Side-chain replacements in a minibinder against AdcC

A phenylalanine on a surface loop is the most distinctive residue of this site on AdcC, the putative ATP-binding protein of a bacterial zinc transport system. The site also takes in charged helical surfaces and a glycine-rich loop. The binder has 69 residues, arranged as two helices and a C-terminal tail.

Target sequence: MSLIKIENASLGYEGKTVVNDISVDIKEKDYICIVGENGSGKTTLMKALLGLLKPLSGSITYGDGLRQNEIGYLPQSSDIQRDFPASVSEVVLSGCLNKKHTFFYSKEQKKTAAENMKLTGIYDLRKKCFRELSGGQRQRVMLARALCATHKLLILDEPVTGLDPMAMADMYALIKKLNESGITIIMVSHDVNSAVSNASKILHLAKNWYFYGTAHQYLHSDAGKRFILSDCPCDECQHRVHGGAKNV

Starting binder sequence: MSPEERRLAAELAAARAEVERLWEQLRRAEATGDDSRRNRARQKQLRMQVAVGQQMIQRLQLLLEPDDQ

Here is the predicted structure of the unmutated complex.
Amino acid sequence: MSLIKIENASLGYEGKTVVNDISVDIKEKDYICIVGENGSGKTTLMKALLGLLKPLSGSITYGDGLRQNEIGYLPQSSDIQRDFPASVSEVVLSGCLNKKHTFFYSKEQKKTAAENMKLTGIYDLRKKCFRELSGGQRQRVMLARALCATHKLLILDEPVTGLDPMAMADMYALIKKLNESGITIIMVSHDVNSAVSNASKILHLAKNWYFYGTAHQYLHSDAGKRFILSDCPCDECQHRVHGGAKNV
Amino acid sequence: MSPEERRLAAELAAARAEVERLWEQLRRAEATGDDSRRNRARQKQLRMQVAVGQQMIQRLQLLLEPDDQ
């Protein structure tokens, strides 16, 4: 079932097309990584997916039960105020996108926040001050905050940039766990090798072309061969040594 | 800069100024040393308002972010 369907969409700003005539079908449970050089349209596409930018032509259609303002968004780590003295639970609760002047959150919102903190492995930290956390812990808290918007779709903007290798690996594992639980993931990343290792589908944006397909298809495409010099890790490629071609 | 970009930039500046005012109020409430229930509730409210305001700033920053830089 399509969660977001982009049909012949051109994206950009007054008289300037940044992404031309793109068609992409994003399905529930997809784990998509958007890659490309600066200027390729990654940010413009992310704005369009978030409902912050109307296409110049073509259409973007959202599936049943997904409203544009109910998409979970994780901003780049550089945009996060690390020294804010709020508790972890207060930061997560702020993501419920409720009345901006409310003094109280509902029992339902508090329950949702607690569930999201458990999903991201930071519930035991809920009373700690956010600024006392490691970078990896802060990212998990911000991910829990993003989950307060919805459990259908998360858009993650460079979620591992700036983390040490262990924290990076832990974050990728957490994102994969969330995806396996049924959450659709769209990740913007500059790290094409990690994208192919973790994502089920790759959307590679370039100025004059794009690629959309499975990580396997990408690795065997002209684009993948230019930008990735590693063997395909998927079960299909690993099993071909022992399996016949007729069973594909 | 287009008229729309100027308007969004003004909204971002206003949002940042509002968050800064709330943060300053929080610092003042903390500096009193008042550990009363009322002051703790005030501090919690201010922290929540700053967190919500920061989320607004992040969305406005995205709207203004150029695609290639």

All structures and outcomes here are computed, and none comes from an assay. Each variant is made from the best design so far, called the template, and compared with it. The first template is the starting design, which cannot be placed reliably on the target.

The first variant combines Q55F and Q58R in binder helix 2, where neither glutamine has known contacts. With these replacements, the binder is predicted to bind the target less avidly. Its position remains uncertain, so contacts cannot explain the loss, and neither replacement can be singled out.

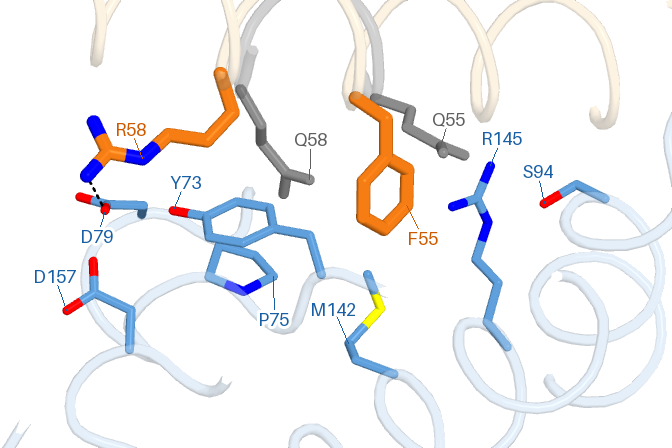
Binder replacements Q55F and Q58R near target Y73, P75, S94 and R145, with old side chains in gray, new ones in orange and target residues in blue. Here and below, any dashes link polar atoms that lie close in one sampled model; the text follows the consensus of the predictions, so the two can differ.

The next variant pairs Q54S in helix 2 with D67I in the tail, again at positions without assignable contacts. In predicted binding, the pair is inferior to the template. No dependable model of the complex emerges to show which replacement is responsible.

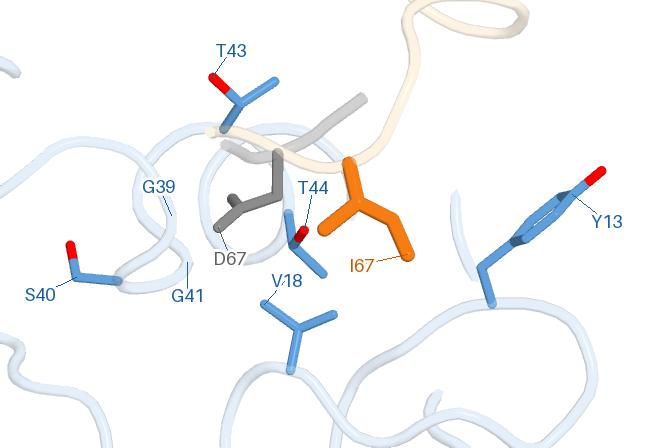
Binder replacement D67I with target Y13, V18, G39, G41, T43 and T44.

W23K exchanges a helix 1 tryptophan, whose partners are likewise undefined, for lysine. The computed verdict is neutral for binding, and the template stays. Since neither design has a settled position, this says little about the value of tryptophan in a formed interface.

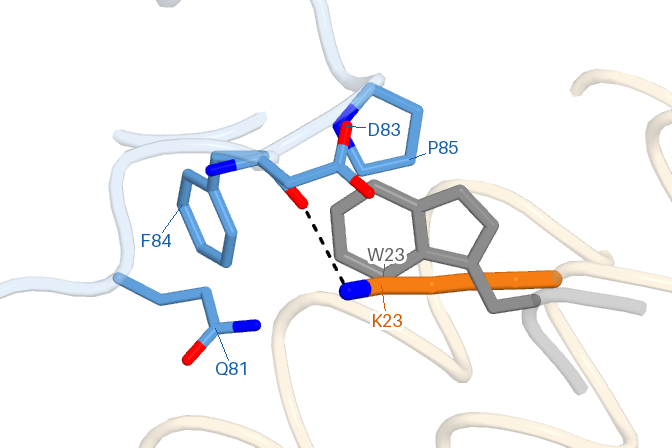
Binder replacement W23K with target Q81, D83, F84 and P85.

L26G in helix 1 and Q45R in helix 2 alter two more residues with unresolved contacts. With both, the binder is expected to bind about as before. Its placement is still unclear, and neither replacement is kept.

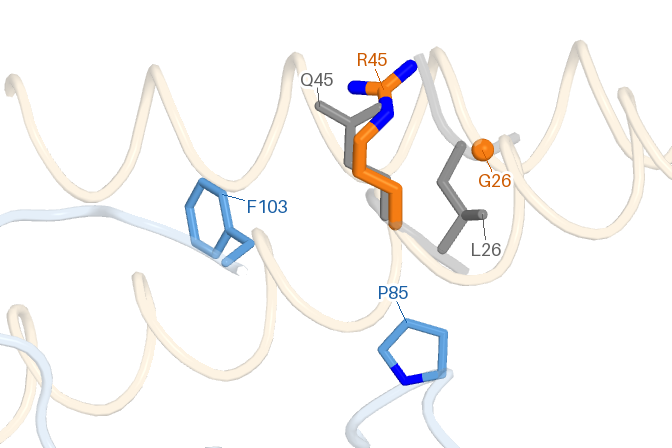
Binder replacements Q45R and L26G with target P85 and F103.

Q58E turns a helix 2 glutamine with no established partner into an acid of nearly the same shape. In predicted binding, this makes the binder far superior to the template. The complex now has a well-defined arrangement, in which binder E58 forms a salt bridge with target R145. That charge pair probably helps fix the helix in place. Q58E is carried forward.

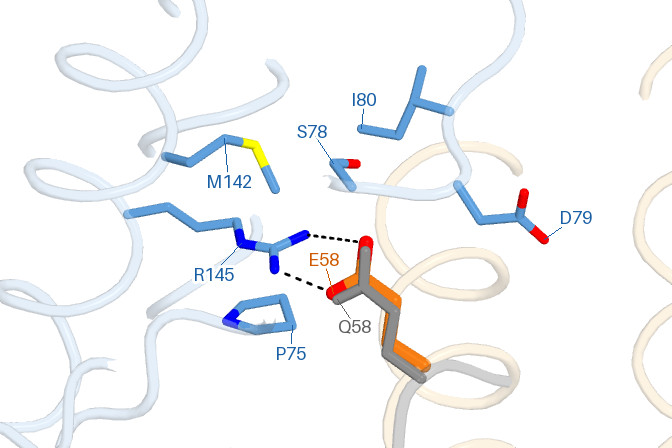
Binder replacement Q58E with target P75, I80, M142 and R145.

On this new template, A51F enlarges a helix 2 alanine that rests against target F84. The replacement is predicted to destabilize binding. The phenylalanine reaches target F84, A86, E90, V91 and S94, but its neighbors rearrange: binder L26 and R47 gain contact with target F84, while W23 and R47 lose target P85 and M48 loses target E90. The ring may crowd a spot that suits a small side chain.

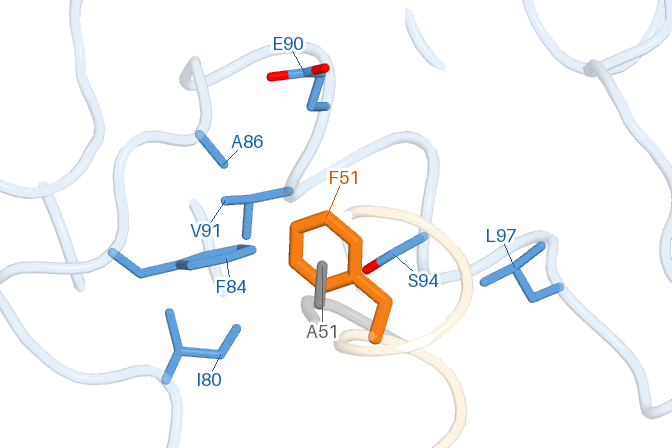
Binder replacement A51F with target F84, A86, E90, V91 and S94.

Q49I replaces a helix 2 glutamine that lies against target F103. With isoleucine, the modelled binder holds the target less avidly. The new residue makes no persistent target contact, possibly because its shorter, branched side chain cannot reach the ring.

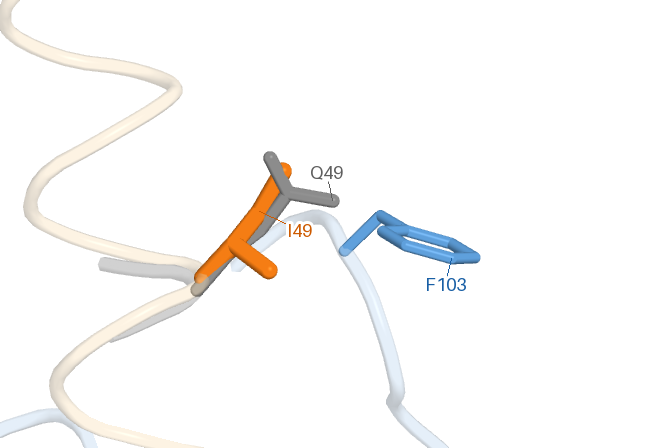
Binder replacement Q49I with target F103.

Q49W puts tryptophan in place of the same glutamine beside target F103. Predicted binding is far inferior to that of the template. The tryptophan does touch F103, and binder D68 gains a hydrogen bond to the backbone of target K42. However, binder W23 and V50 lose target F84, and binder Q54 loses target I80. Accommodating the bulky ring appears to cost more valuable packing elsewhere, and Q49 is retained.

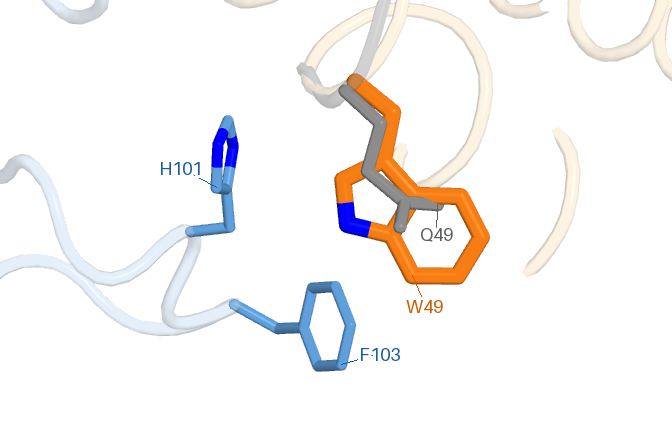
Binder replacement Q49W with target H101 and F103.

D67H alters a tail aspartate that sits against target V18 and G41. This aspartate hydrogen bonds to the target backbone from G41 through T44 and to the T44 side chain, while its own backbone bonds to target G39. The computed effect is destabilizing for binding. Histidine touches target Y13 and makes a backbone hydrogen bond to T44, but the wider network is gone. Glycine-rich loops of this kind typically cradle phosphate with their backbone amides, so a carboxylate is probably the better fit.

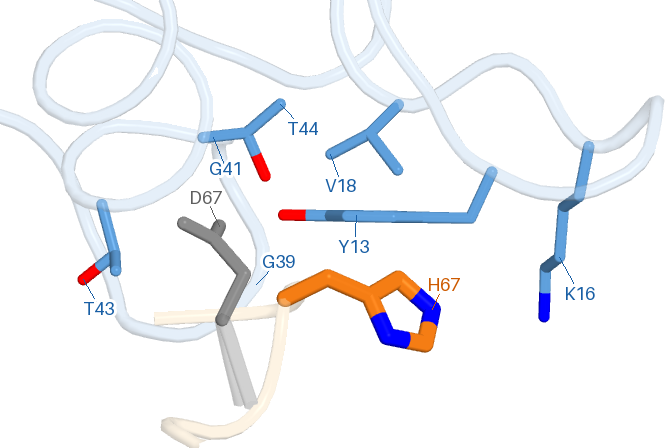
Binder replacement D67H with target Y13, V18, G39, G41, T43 and T44.

E65Y replaces a tail glutamate that touches target T43, bonds through its backbone to target K47 and lies near the like charge of target D157. With tyrosine, the binder is predicted to bind far less avidly. The K47 bond survives and binder P66 gains target Y13, but the T43 contact disappears. Binder R47 also loses target P85, and binder Q55 and D67 lose hydrogen bonds to target S94 and G41, respectively. Any relief of repulsion seems to be outweighed by the difficulty of fitting a large ring.

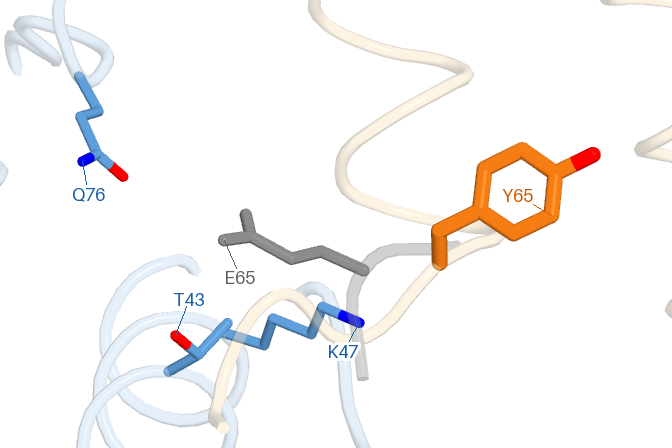
Binder replacement E65Y with target T43, K47 and Q76.

L62E introduces an acid at a helix 2 leucine that nestles against target K47, L52 and Y73. In computed binding, the variant is far inferior to the template, and it can no longer be positioned reliably. Despite the nearby target lysine, this patch probably calls for a nonpolar side chain, since burying a carboxylate is costly.

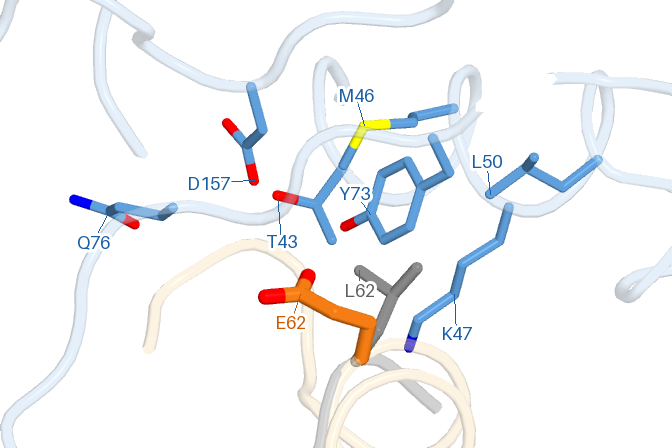
Binder replacement L62E with target M46, K47, L50 and Y73.

E58R reverses the charge of the binder residue paired with target R145. The prediction is a large destabilization of binding, and the complex loses its defined arrangement. Arginine would both remove the salt bridge and bring two positive charges together. Because neutral glutamine also fares poorly here, the negative charge itself is likely to matter.

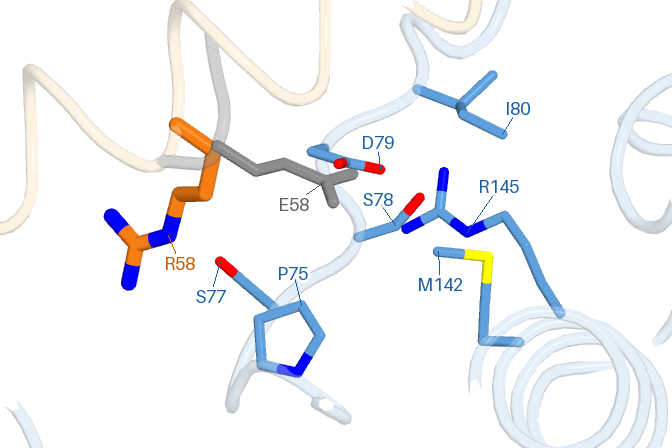
Binder replacement E58R with target P75, D79, M142 and R145.

The next variant combines Q55I and E65A. In the template, binder Q55 hydrogen bonds to the backbone and side chain of target S94 and touches R145, while binder E65 contacts target T43 and K47 close to D157. With both replacements, the binder is expected to bind more avidly. I55 lies against target S94 and R145, and A65 keeps the backbone bond to target K47. Isoleucine may offer favorable nonpolar packing, and alanine may remove repulsion without the bulk of tyrosine, but their contributions cannot be separated. Both join Q58E in the template.

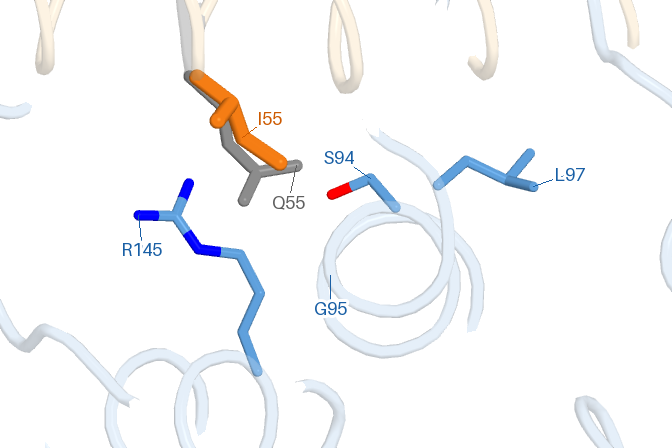
Binder replacement Q55I with target S94, G95, L97 and R145.

R47V shortens a helix 2 arginine that contacts target A86 and forms a salt bridge with target E90. Predicted binding is inferior to that of the template. Valine still touches both residues but cannot pair charges, which is the likely cost. Nearby, binder M48 moves from target E90 to L97 and T102, binder Q49 loses target F103, and binder V50 loses target P85.

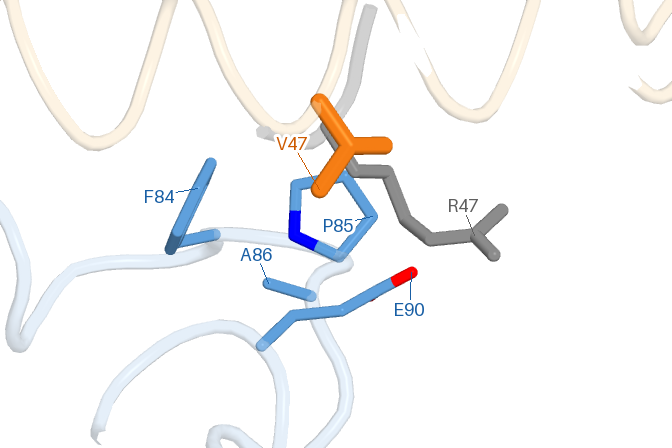
Binder replacement R47V with target F84, P85, A86 and E90.

R47H and R59L together replace that same arginine and another in helix 2 that only grazes target L52. The pair is computed to be strongly destabilizing for binding, and the variant has no trustworthy placement. A mostly uncharged histidine would be a poor partner for target E90, although the effect cannot be assigned to either replacement alone.

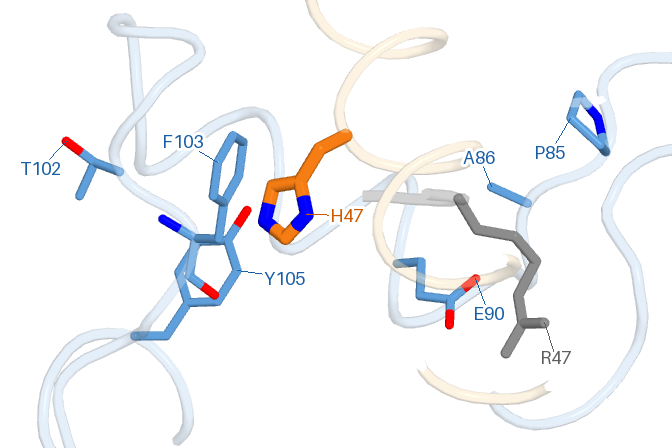
Binder replacement R47H, with the variant laid onto the earlier design's pose, near target P85, A86 and E90.

R59I changes only the arginine that brushes target L52. With isoleucine, the binder is predicted to bind more avidly. I59 settles against target Y73, although binder L62 gives up its contact with target L52. A compact nonpolar group on the aromatic ring probably contributes more than a flexible, little-engaged charge. R59I enters the template.

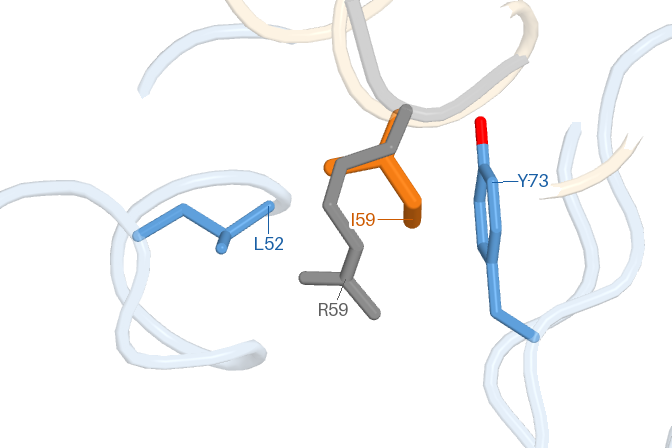
Binder replacement R59I with target L52 and Y73.

R47I makes the same exchange at binder R47, which now lies along target P85, A86 and E90 and retains its salt bridge. In modelled binding, the variant is far inferior to the template. Isoleucine contacts only A86. Binder V50 loses target P85 and binder Q54 loses target F84, while binder D68 gains target N38. As with valine, a short branched side chain seems unable to substitute for the reach and charge of arginine.

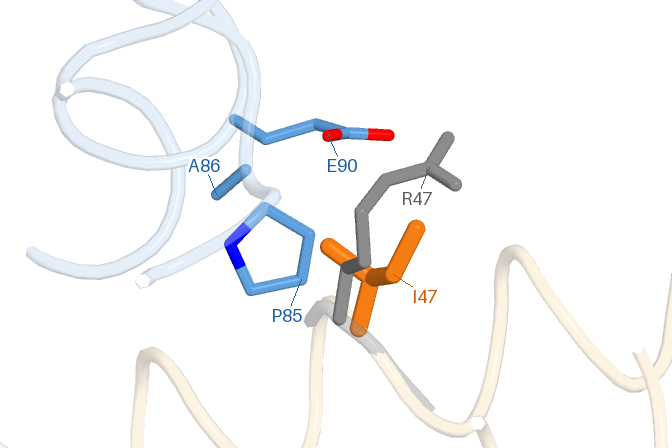
Binder replacement R47I with target P85, A86 and E90.

D67I, this time alone, replaces the aspartate that touches target V18 and hydrogen bonds to target G39, G41, T43 and T44. The predicted verdict is destabilizing for binding. Isoleucine rests on target Y13 and V18 and bonds through its backbone to T44, while binder D68 takes over the backbone bond to target G39. As with histidine, the new contacts apparently fail to make up for the carboxylate's hydrogen bonds.

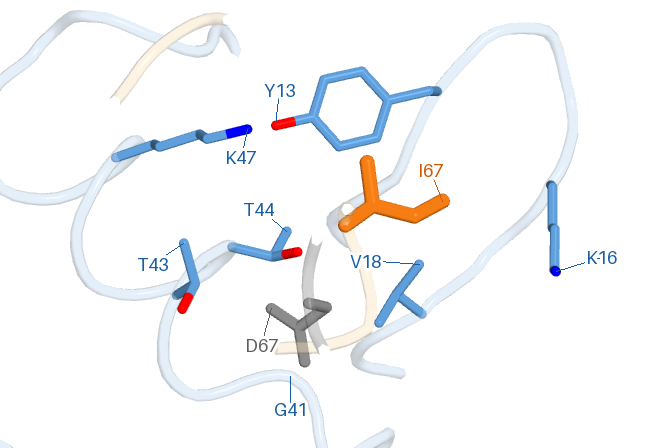
Binder replacement D67I with target Y13, V18, G41, T43 and T44.

The best design overall carries Q55I, Q58E, R59I and E65A. Its predicted binding is far better than that of the starting design, and its interface is modelled with confidence.

Final binder sequence: MSPEERRLAAELAAARAEVERLWEQLRRAEATGDDSRRNRARQKQLRMQVAVGQIMIEILQLLLAPDDQ

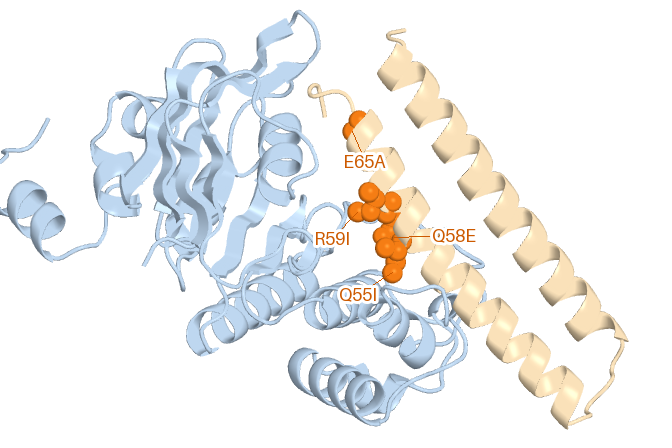
The whole final complex, with the target in pale blue, the binder in pale orange and side chains that differ from the start as orange spheres.

Against this target, the predictions favor a binder with three charged anchors: glutamate at position 58 for target R145, arginine at 47 for target E90, and aspartate at 67 for the target's glycine-rich loop. Between them, they favor nonpolar side chains, with leucine at 62 against target K47 and Y73 and isoleucine at 59 against Y73. Isoleucine at 55 and alanine at 65 are supported as a pair. Binder W23, V50, A51 and Q54 surround target F84 in the model, although their individual contributions are less well established.

The predictions disfavor large aromatic side chains at binder positions 49, 51 and 65, where added bulk comes with lost contacts elsewhere. They also argue against an acid at 62, glutamine or arginine at 58, and trading the charge at 47 or 67 for nonpolar packing.